A lone histidine is the only aromatic residue in this site, which joins a helical surface to glycine-rich loops on a bacterial protein with a phosphomevalonate dehydratase small subunit-like domain.

The target sequence is: MNKIIIKGRPTMGGIAEGAAMVCPDSISGNSGGLGDLNGVVAERGNAAKGQSIKDKILVLPCSKGSTGFSAHCKSAQLMGMGPKGWILTKIDSRLGVAVASLNIPAVSDFEEVDPVEIIKDGDWVKVNGNTGIIEITRK

The starting design, a 64-residue minibinder, is: SLSEEEKQRILNEEFARVIRLYKEDPDPDQEEVDDFIDLMEKAVKKFPDDKTMKELLEEAKKLQ

The predicted pose of the binder on its target:
Amino acid sequence: MNKIIIKGRPTMGGIAEGAAMVCPDSISGNSGGLGDLNGVVAERGNAAKGQSIKDKILVLPCSKGSTGFSAHCKSAQLMGMGPKGWILTKIDSRLGVAVASLNIPAVSDFEEVDPVEIIKDGDWVKVNGNTGIIEITRK
Amino acid sequence: SLSEEEKQRILNEEFARVIRLYKEDPDPDQEEVDDFIDLMEKAVKKFPDDKTMKELLEEAKKLQ
Repeated sequence: MNKIIIKGRPTMGGIAEGAAMVCPDSISGNSGGLGDLNGVVAERGNAAKGQSIKDKILVLPCSKGSTGFSAHCKSAQLMGMGPKGWILTKIDSRLGVAVASLNIPAVSDFEEVDPVEIIKDGDWVKVNGNTGIIEITRK
Repeated sequence: SLSEEEKQRILNEEFARVIRLYKEDPDPDQEEVDDFIDLMEKAVKKFPDDKTMKELLEEAKKLQ
């Protein structure tokens, strides 16, 4: 089993682990957003359409600028369909609102590597939001 | 775990915050507003006895 270690900025405290959901085109609250409170990507034209965020470690490059993004994420979380943690190449204002609202572990603003390019969809990932350490386990 | 009433209260706080953000935007993207209202309509259908949520939905519709 190979472990890959990367480090970013501690953004929201706590430790979470789960399967990575890597979205190179990000996700948004636009064009269908996250569906009917169920955390399933409904955004038209998104390669992740049809995938559930439930219990995933979301790996995103940045937001798509949607003001309503946090409401989509929080709705899913309250229905038990929310993610476990965030790995964000760059945190912007829309992602910041969602991170604060969901209050789950987050690491962001990676300077040396792009987590969207390093992490493969389905990798097992441990996010330490207290230290900024990401442990990636690949078979 | 949160009671259904606590979930509804927290969700209403989130909706109210997003409505305020849209009100502060002098030129909001109308497709975004429509998607947010669609989300709220689904939430009202799930919690049909939540009068606060219905009032918030009516406020959100004024953004359209």

Every structure and every effect on binding here is a computational prediction, not a measurement. Replacements are always in the binder, and each variant is built on and compared with the current lead, initially the starting design.

## E14D/E32A

How does E14D/E32A look for binding, given that E14 hydrogen-bonds to target S70, S101 and the A71 backbone, and E32 to the target's T67 backbone?

Poor: predicted binding deteriorates sharply. No reliable bound arrangement emerges, so the new contacts are unknown, and neither replacement can be singled out.

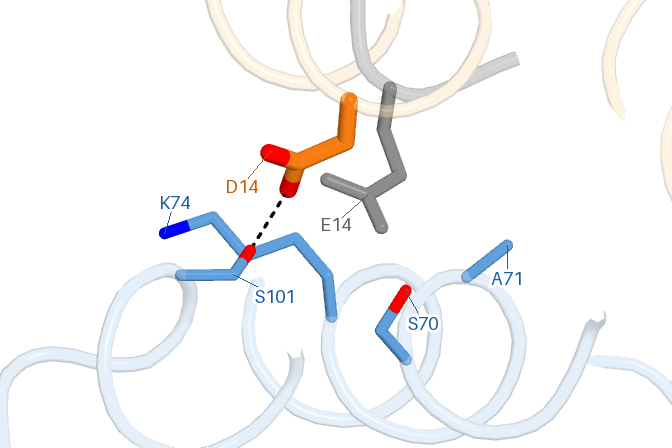
E14D beside target S70, A71, K74 and S101, with the old side chain gray, the new one orange and target residues blue. Each close-up shows one of several predicted models, with close polar atoms joined by dashes; the discussion ignores those that don't recur across predictions.

## E14M

Is E14M alone, changing the glutamate that bonds to target S70, A71 and S101, predicted to improve on the current lead?

No, it is a large step backward. Methionine still lies against target A71 and K74 but makes none of those hydrogen bonds. The position probably needs a polar tip as well as length.

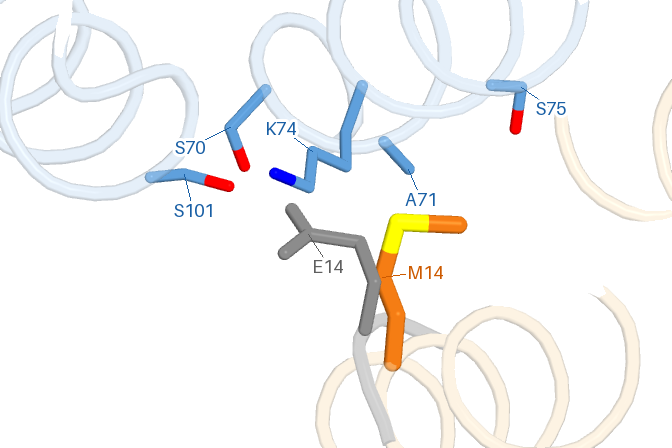
E14M near target S70, A71, K74 and S101.

## Y22T

What is expected of Y22T, where the tyrosine rests on target T67 and hydrogen-bonds to the G68 backbone?

Binding is likely impaired. Threonine only grazes target T67, and binder L21 also loses its contact there. The small side chain seems unable to bridge the gap.

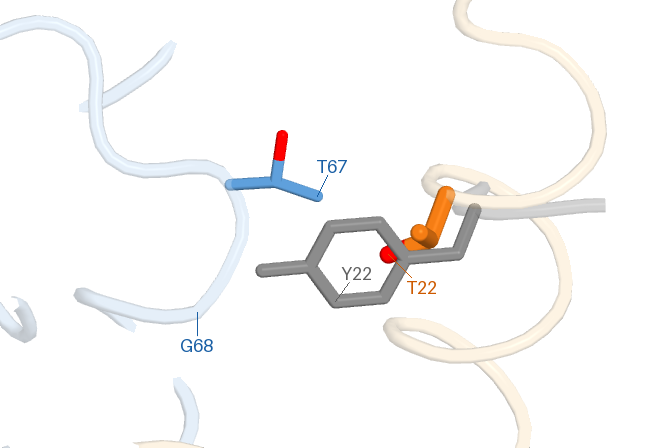
Y22T with target T67 and G68.

## V18F

How does V18F stack up against the current lead, whose valine just brushes target T67, G68, S70 and A71?

Far behind, by prediction. The ring settles against target T67, G68 and A71, and binder E32 and K42 gain hydrogen bonds, but E14 loses those to target S70, A71 and S101. The added bulk probably dislodges that glutamate.

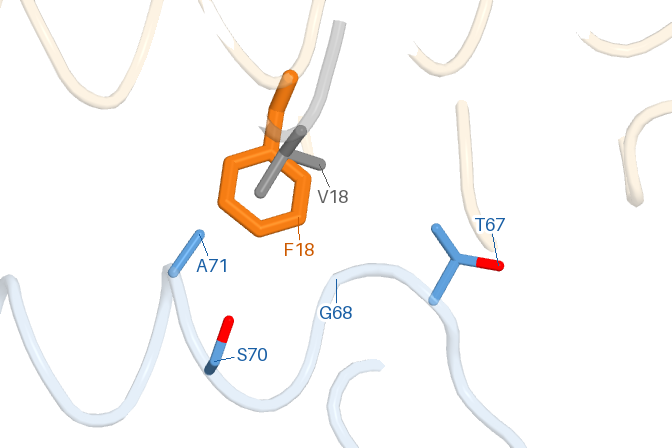
V18F among target T67, G68, S70 and A71.

## L11I

Is binding enhanced by L11I, which replaces a leucine lying against target S75 and L78?

No, it is predicted to diminish. Isoleucine keeps only the L78 contact, while binder E14 and Y22 lose their bonds to the target backbone. Branching close to the main chain may shift how the first helix sits.

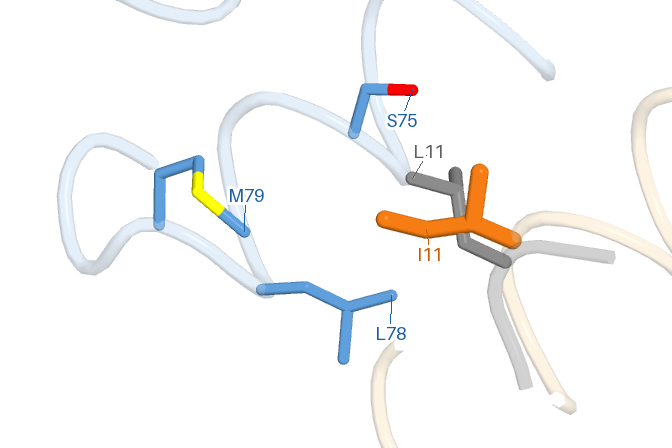
L11I facing target S75, L78 and M79.

## D35S

How does D35S look for binding, where the aspartate touches target N30 and hydrogen-bonds to the S31 backbone?

Very promising: predicted binding improves greatly, and this variant becomes the current lead. Serine bonds to the backbone of both target S31 and G32 and nestles against G32. Glycine leaves the main chain exposed, and a small hydroxyl side chain can probably approach it closely.

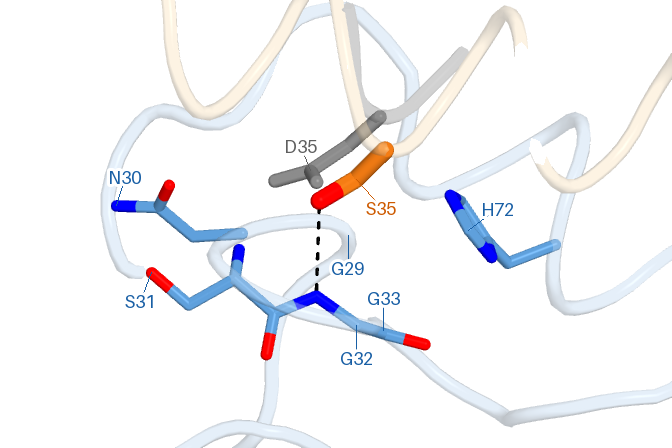
D35S beside the target loop from G29 to G33.

## F15Y/L21E

Is F15Y/L21E predicted to be an improvement, given that F15 only skims target S75 and L21 leans on target T67?

Yes, and both replacements are carried forward. Y15 rests on target A71 and offers its hydroxyl to S75, while E21 keeps the T67 contact and adds a salt bridge to target R94. Either new polar pairing could account for the gain.

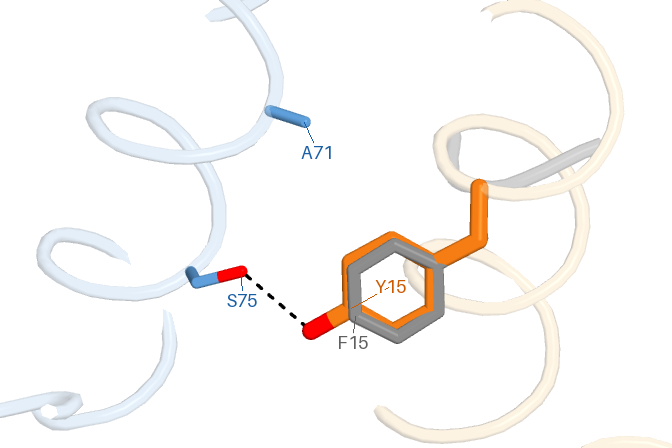
F15Y with target A71 and S75.

## L39V/K46D

What is the expected outcome of L39V/K46D, where L39 fits among target L37, A71, H72 and S75, and K46 touches target M79?

Binding is likely much impaired. Valine reaches only H72, and aspartate hardly meets L37 or M79. Both shorter side chains give up packing, a plausible cause, though their shares cannot be separated.

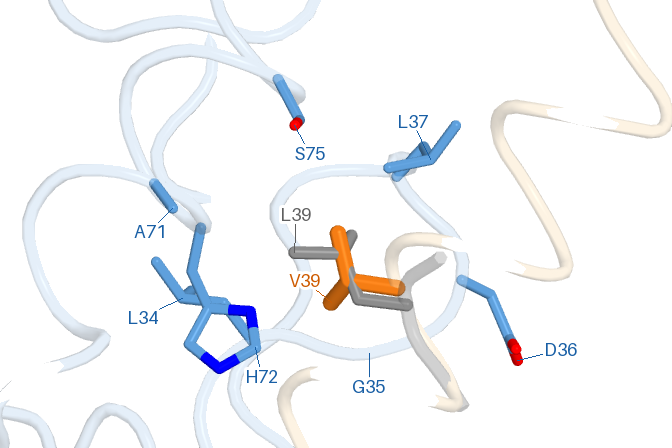
L39V near target L37, A71, H72 and S75.

## I10E/A43F

How does I10E/A43F compare with the current lead, in which I10 contacts target L78 and A43 lightly meets target L37?

It falls behind in predicted binding. E10 forms a salt bridge with target K74, and F43 spreads over target L37, S75, L78 and M79. However, binder S35 loses its packing on target G32, and F47 on M79. The new contacts may come at the expense of the existing fit.

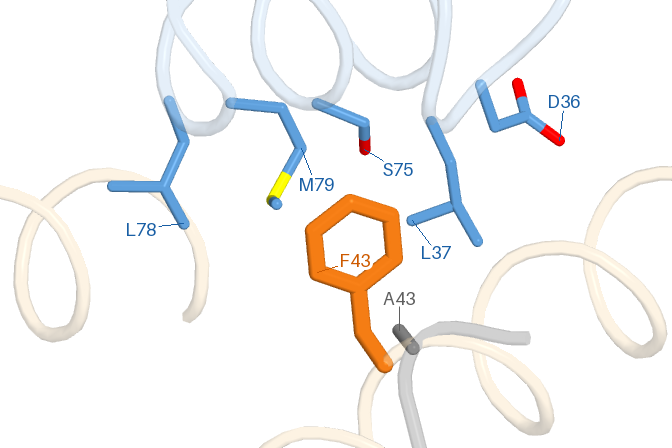
A43F against target L37, S75, L78 and M79.

## D49N

Is binding enhanced by D49N, at a binder loop residue with no lasting target contact?

No, the prediction is essentially unaltered. Asparagine also stays clear of the target, which probably explains why the lost charge matters little. The current lead stays.

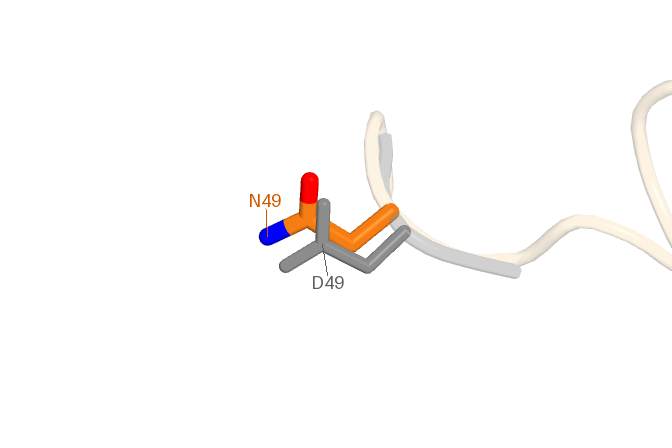
D49N, with no target residue near enough to draw.

## S35D

How does S35D look, restoring aspartate where serine bonds to the backbone of target S31 and G32 and sits against G32?

Poor, as modelled binding deteriorates. Aspartate makes both hydrogen bonds but lies against N30 and S31 instead of G32. Serine's advantage may therefore come from its small size or lack of charge, more than from the bonds alone.

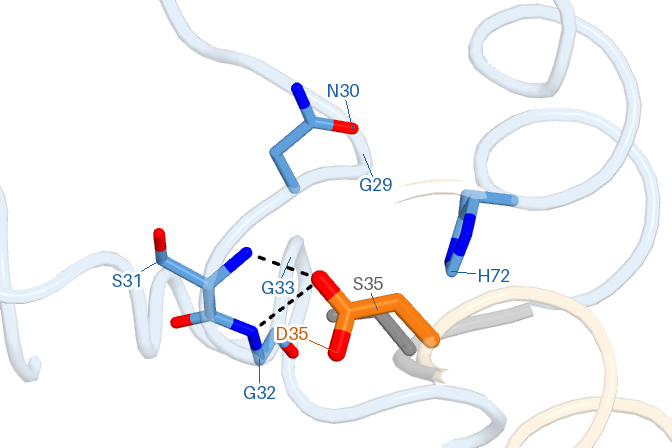
S35D beside target N30, S31 and G32.

## K46L

Is K46L, replacing the lysine that touches target M79, predicted to beat the current lead?

No, it is a step backward. Leucine meets target L37 instead. That is a reasonable hydrophobic pairing, so the contacts do not readily explain the decline.

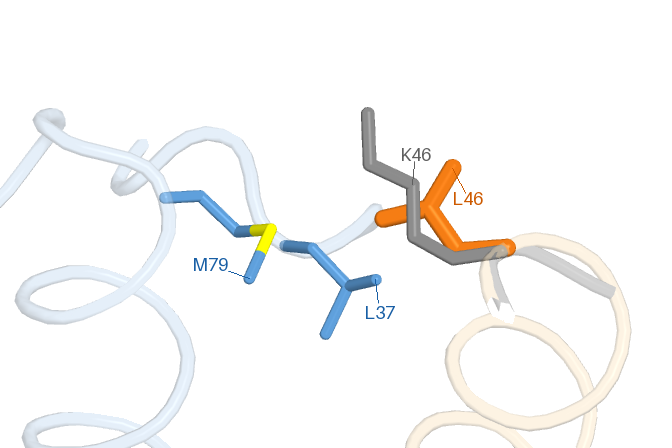
K46L with target L37 and M79.

## S35L

What is expected of S35L, which replaces the serine bonded to the backbone of target S31 and G32?

Binding is likely severely impaired. Leucine presses on target N30 and S31 without hydrogen bonding. Binder E32 gains a bond to target N30 but loses one to T67, E31 loses its bond to target S31, and F36 leaves target A71. A bulky nonpolar group seems to push its neighbors out of place.

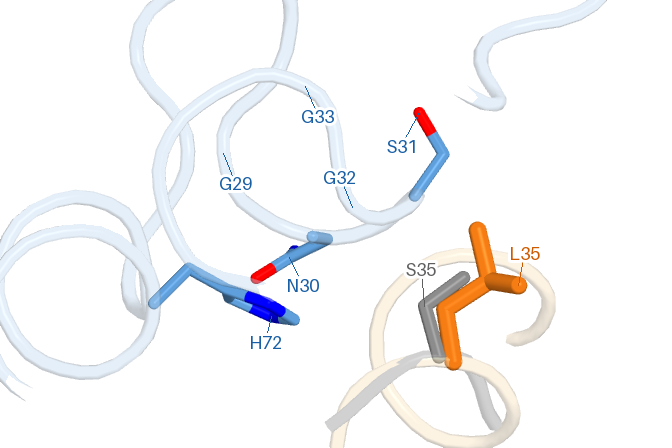
S35L at target N30, S31 and G32.

## E32N

How does E32N stack up, when E32 touches target S66, bonds to the T67 backbone and uses its own backbone to bond to N30?

Roughly level in predicted binding, so it is not kept. Asparagine engages the same target residues and adds a bond to the G68 backbone. Losing the charge may offset that addition.

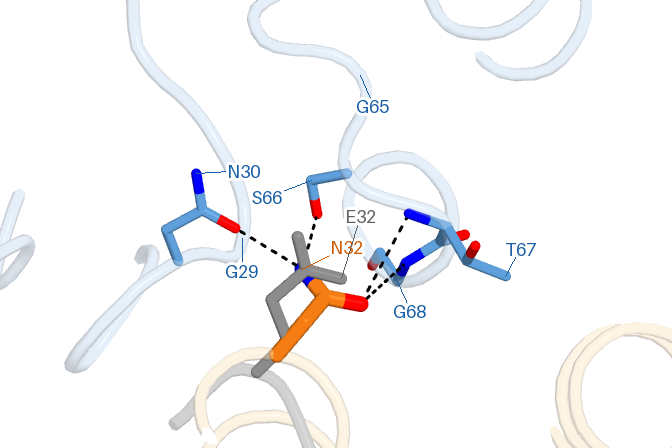
E32N near target N30, S66, T67 and G68.

## S35I

Is binding enhanced by S35I, another replacement for the serine held against target S31 and G32?

No, it is predicted to diminish greatly. Like leucine, isoleucine contacts target N30 and S31 without bonding to the backbone, and binder E31 and F36 again lose contacts. The loop appears to reject large hydrophobic side chains of either shape.

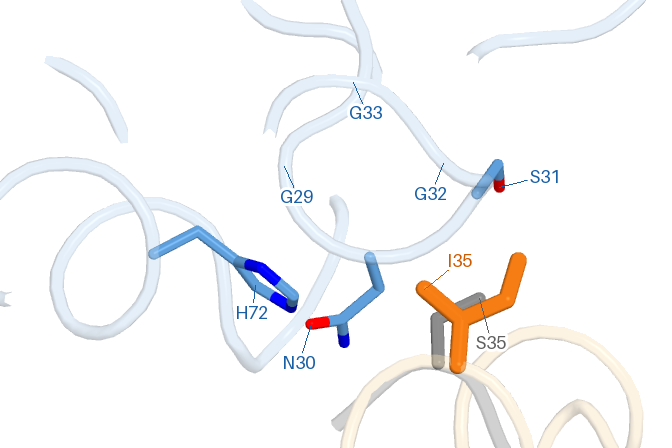
S35I at target N30, S31 and G32.

## R17Y

How does R17Y look for binding, given the arginine's hydrogen bond to target S70?

Unremarkable, with predicted binding about the same and the current lead retained. Tyrosine rests on target V97, apparently exchanging a polar contact for a nonpolar one of similar value.

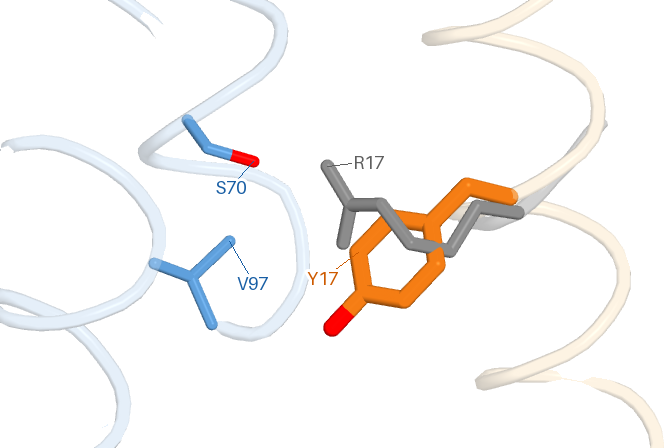
R17Y with target S70 and V97.

## E32D

Is E32D predicted to be an improvement, shortening the glutamate that engages target N30, S66 and the T67 backbone?

Yes, and it becomes the current lead. Aspartate keeps those contacts and adds hydrogen bonds to target S66 and the G68 backbone. Binder V18 settles onto target T67 as E21 leaves it, and Y22 bonds to target G68. Since the similarly sized asparagine brings no gain, a short reach and a negative charge together probably suit these backbone NH groups.

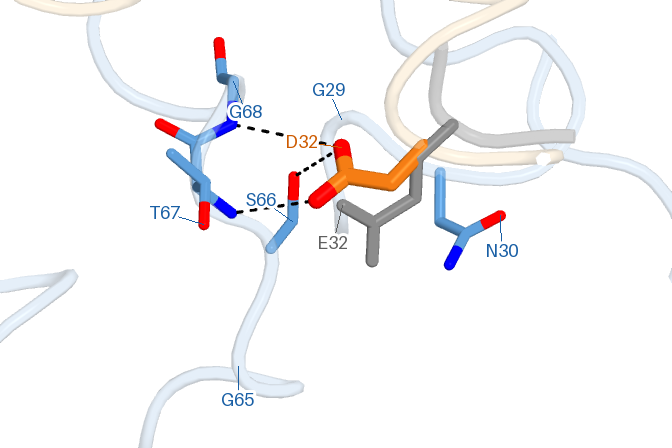
E32D near target N30, S66, T67 and G68.

## L11D/K46E

What is the expected outcome of L11D/K46E, where L11 lies on target S75 and L78, and K46 now touches target L37?

Binding is likely far weaker. The binder docks differently, with D11 against target M12 and bonded to the G13 backbone, and E46 without a stable partner. Placing acids near hydrophobic target residues may destabilize the original arrangement, though neither replacement is isolated.

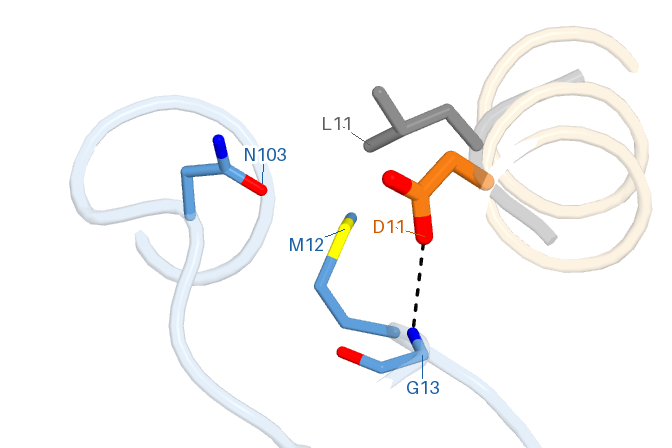
L11D near target M12, G13 and N103, with the old binder overlaid on the new pose.

## L11M/Y15M

How does L11M/Y15M stack up against the current lead, where L11 contacts target S75 and L78, and Y15 rests on target A71 and bonds to S75?

Roughly level, by prediction, and it is not adopted. M11 keeps both of leucine's contacts, M15 only grazes A71 and S75, and binder D32 loses its bond to target G68. The tyrosine's hydrogen bond may be dispensable, unless M11 compensates for it.

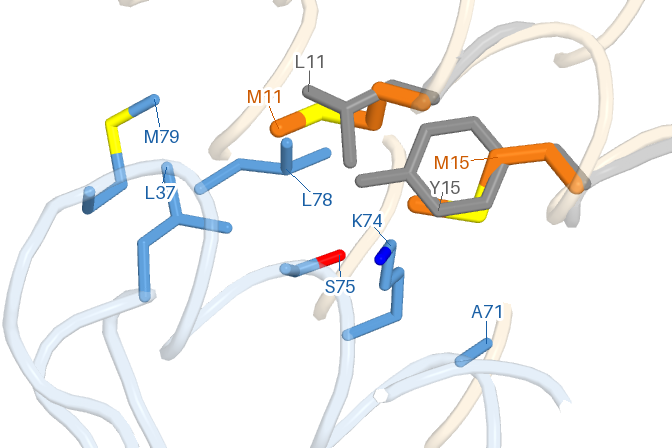
L11M/Y15M near target A71, S75 and L78.

## What the target wants

The best design carries F15Y/L21E/E32D/D35S and is predicted to bind far better than the starting design, with a confidently modelled interface.

Its sequence is: SLSEEEKQRILNEEYARVIREYKEDPDPDQEDVDSFIDLMEKAVKKFPDDKTMKELLEEAKKLQ

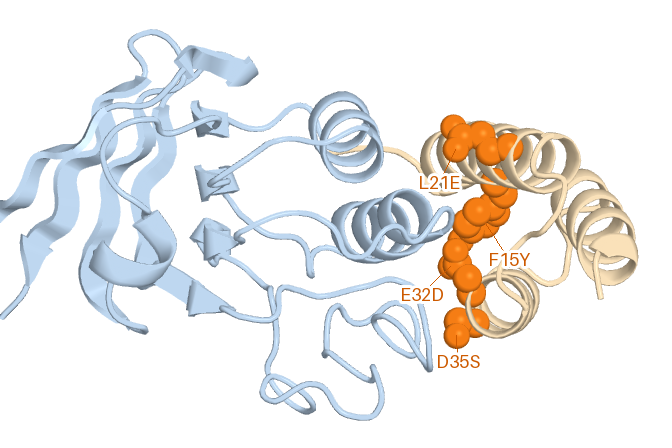
The whole final complex, with the target pale blue, the binder pale orange and the side chains that differ from the start as orange spheres.

The predictions favor short polar side chains against the target's glycine-rich loops: serine at binder position 35 for the backbone of target S31 and G32, and aspartate at binder position 32 for target S66 through G68. On the binder's first helix, they favor glutamate at 14 for target S70 and S101, compact valine at 18, and tyrosine at 22 to reach target T67 and G68. Binder Y15 and E21, pairing with target S75 and R94, are supported only jointly.

Leucine at binder position 11 suits target S75 and L78, and methionine appears tolerable there. Binder L39 against target H72 is probably worth keeping, although it is changed only in a pair, and lysine is preferred to leucine at 46. Binder positions 17 and 49 accept the replacements tried.

The predictions argue against bulk at binder positions 18 and 35, isoleucine at 11, a short side chain at 22 and loss of the polar tip at 14. Added contacts are also suspect when they displace existing ones.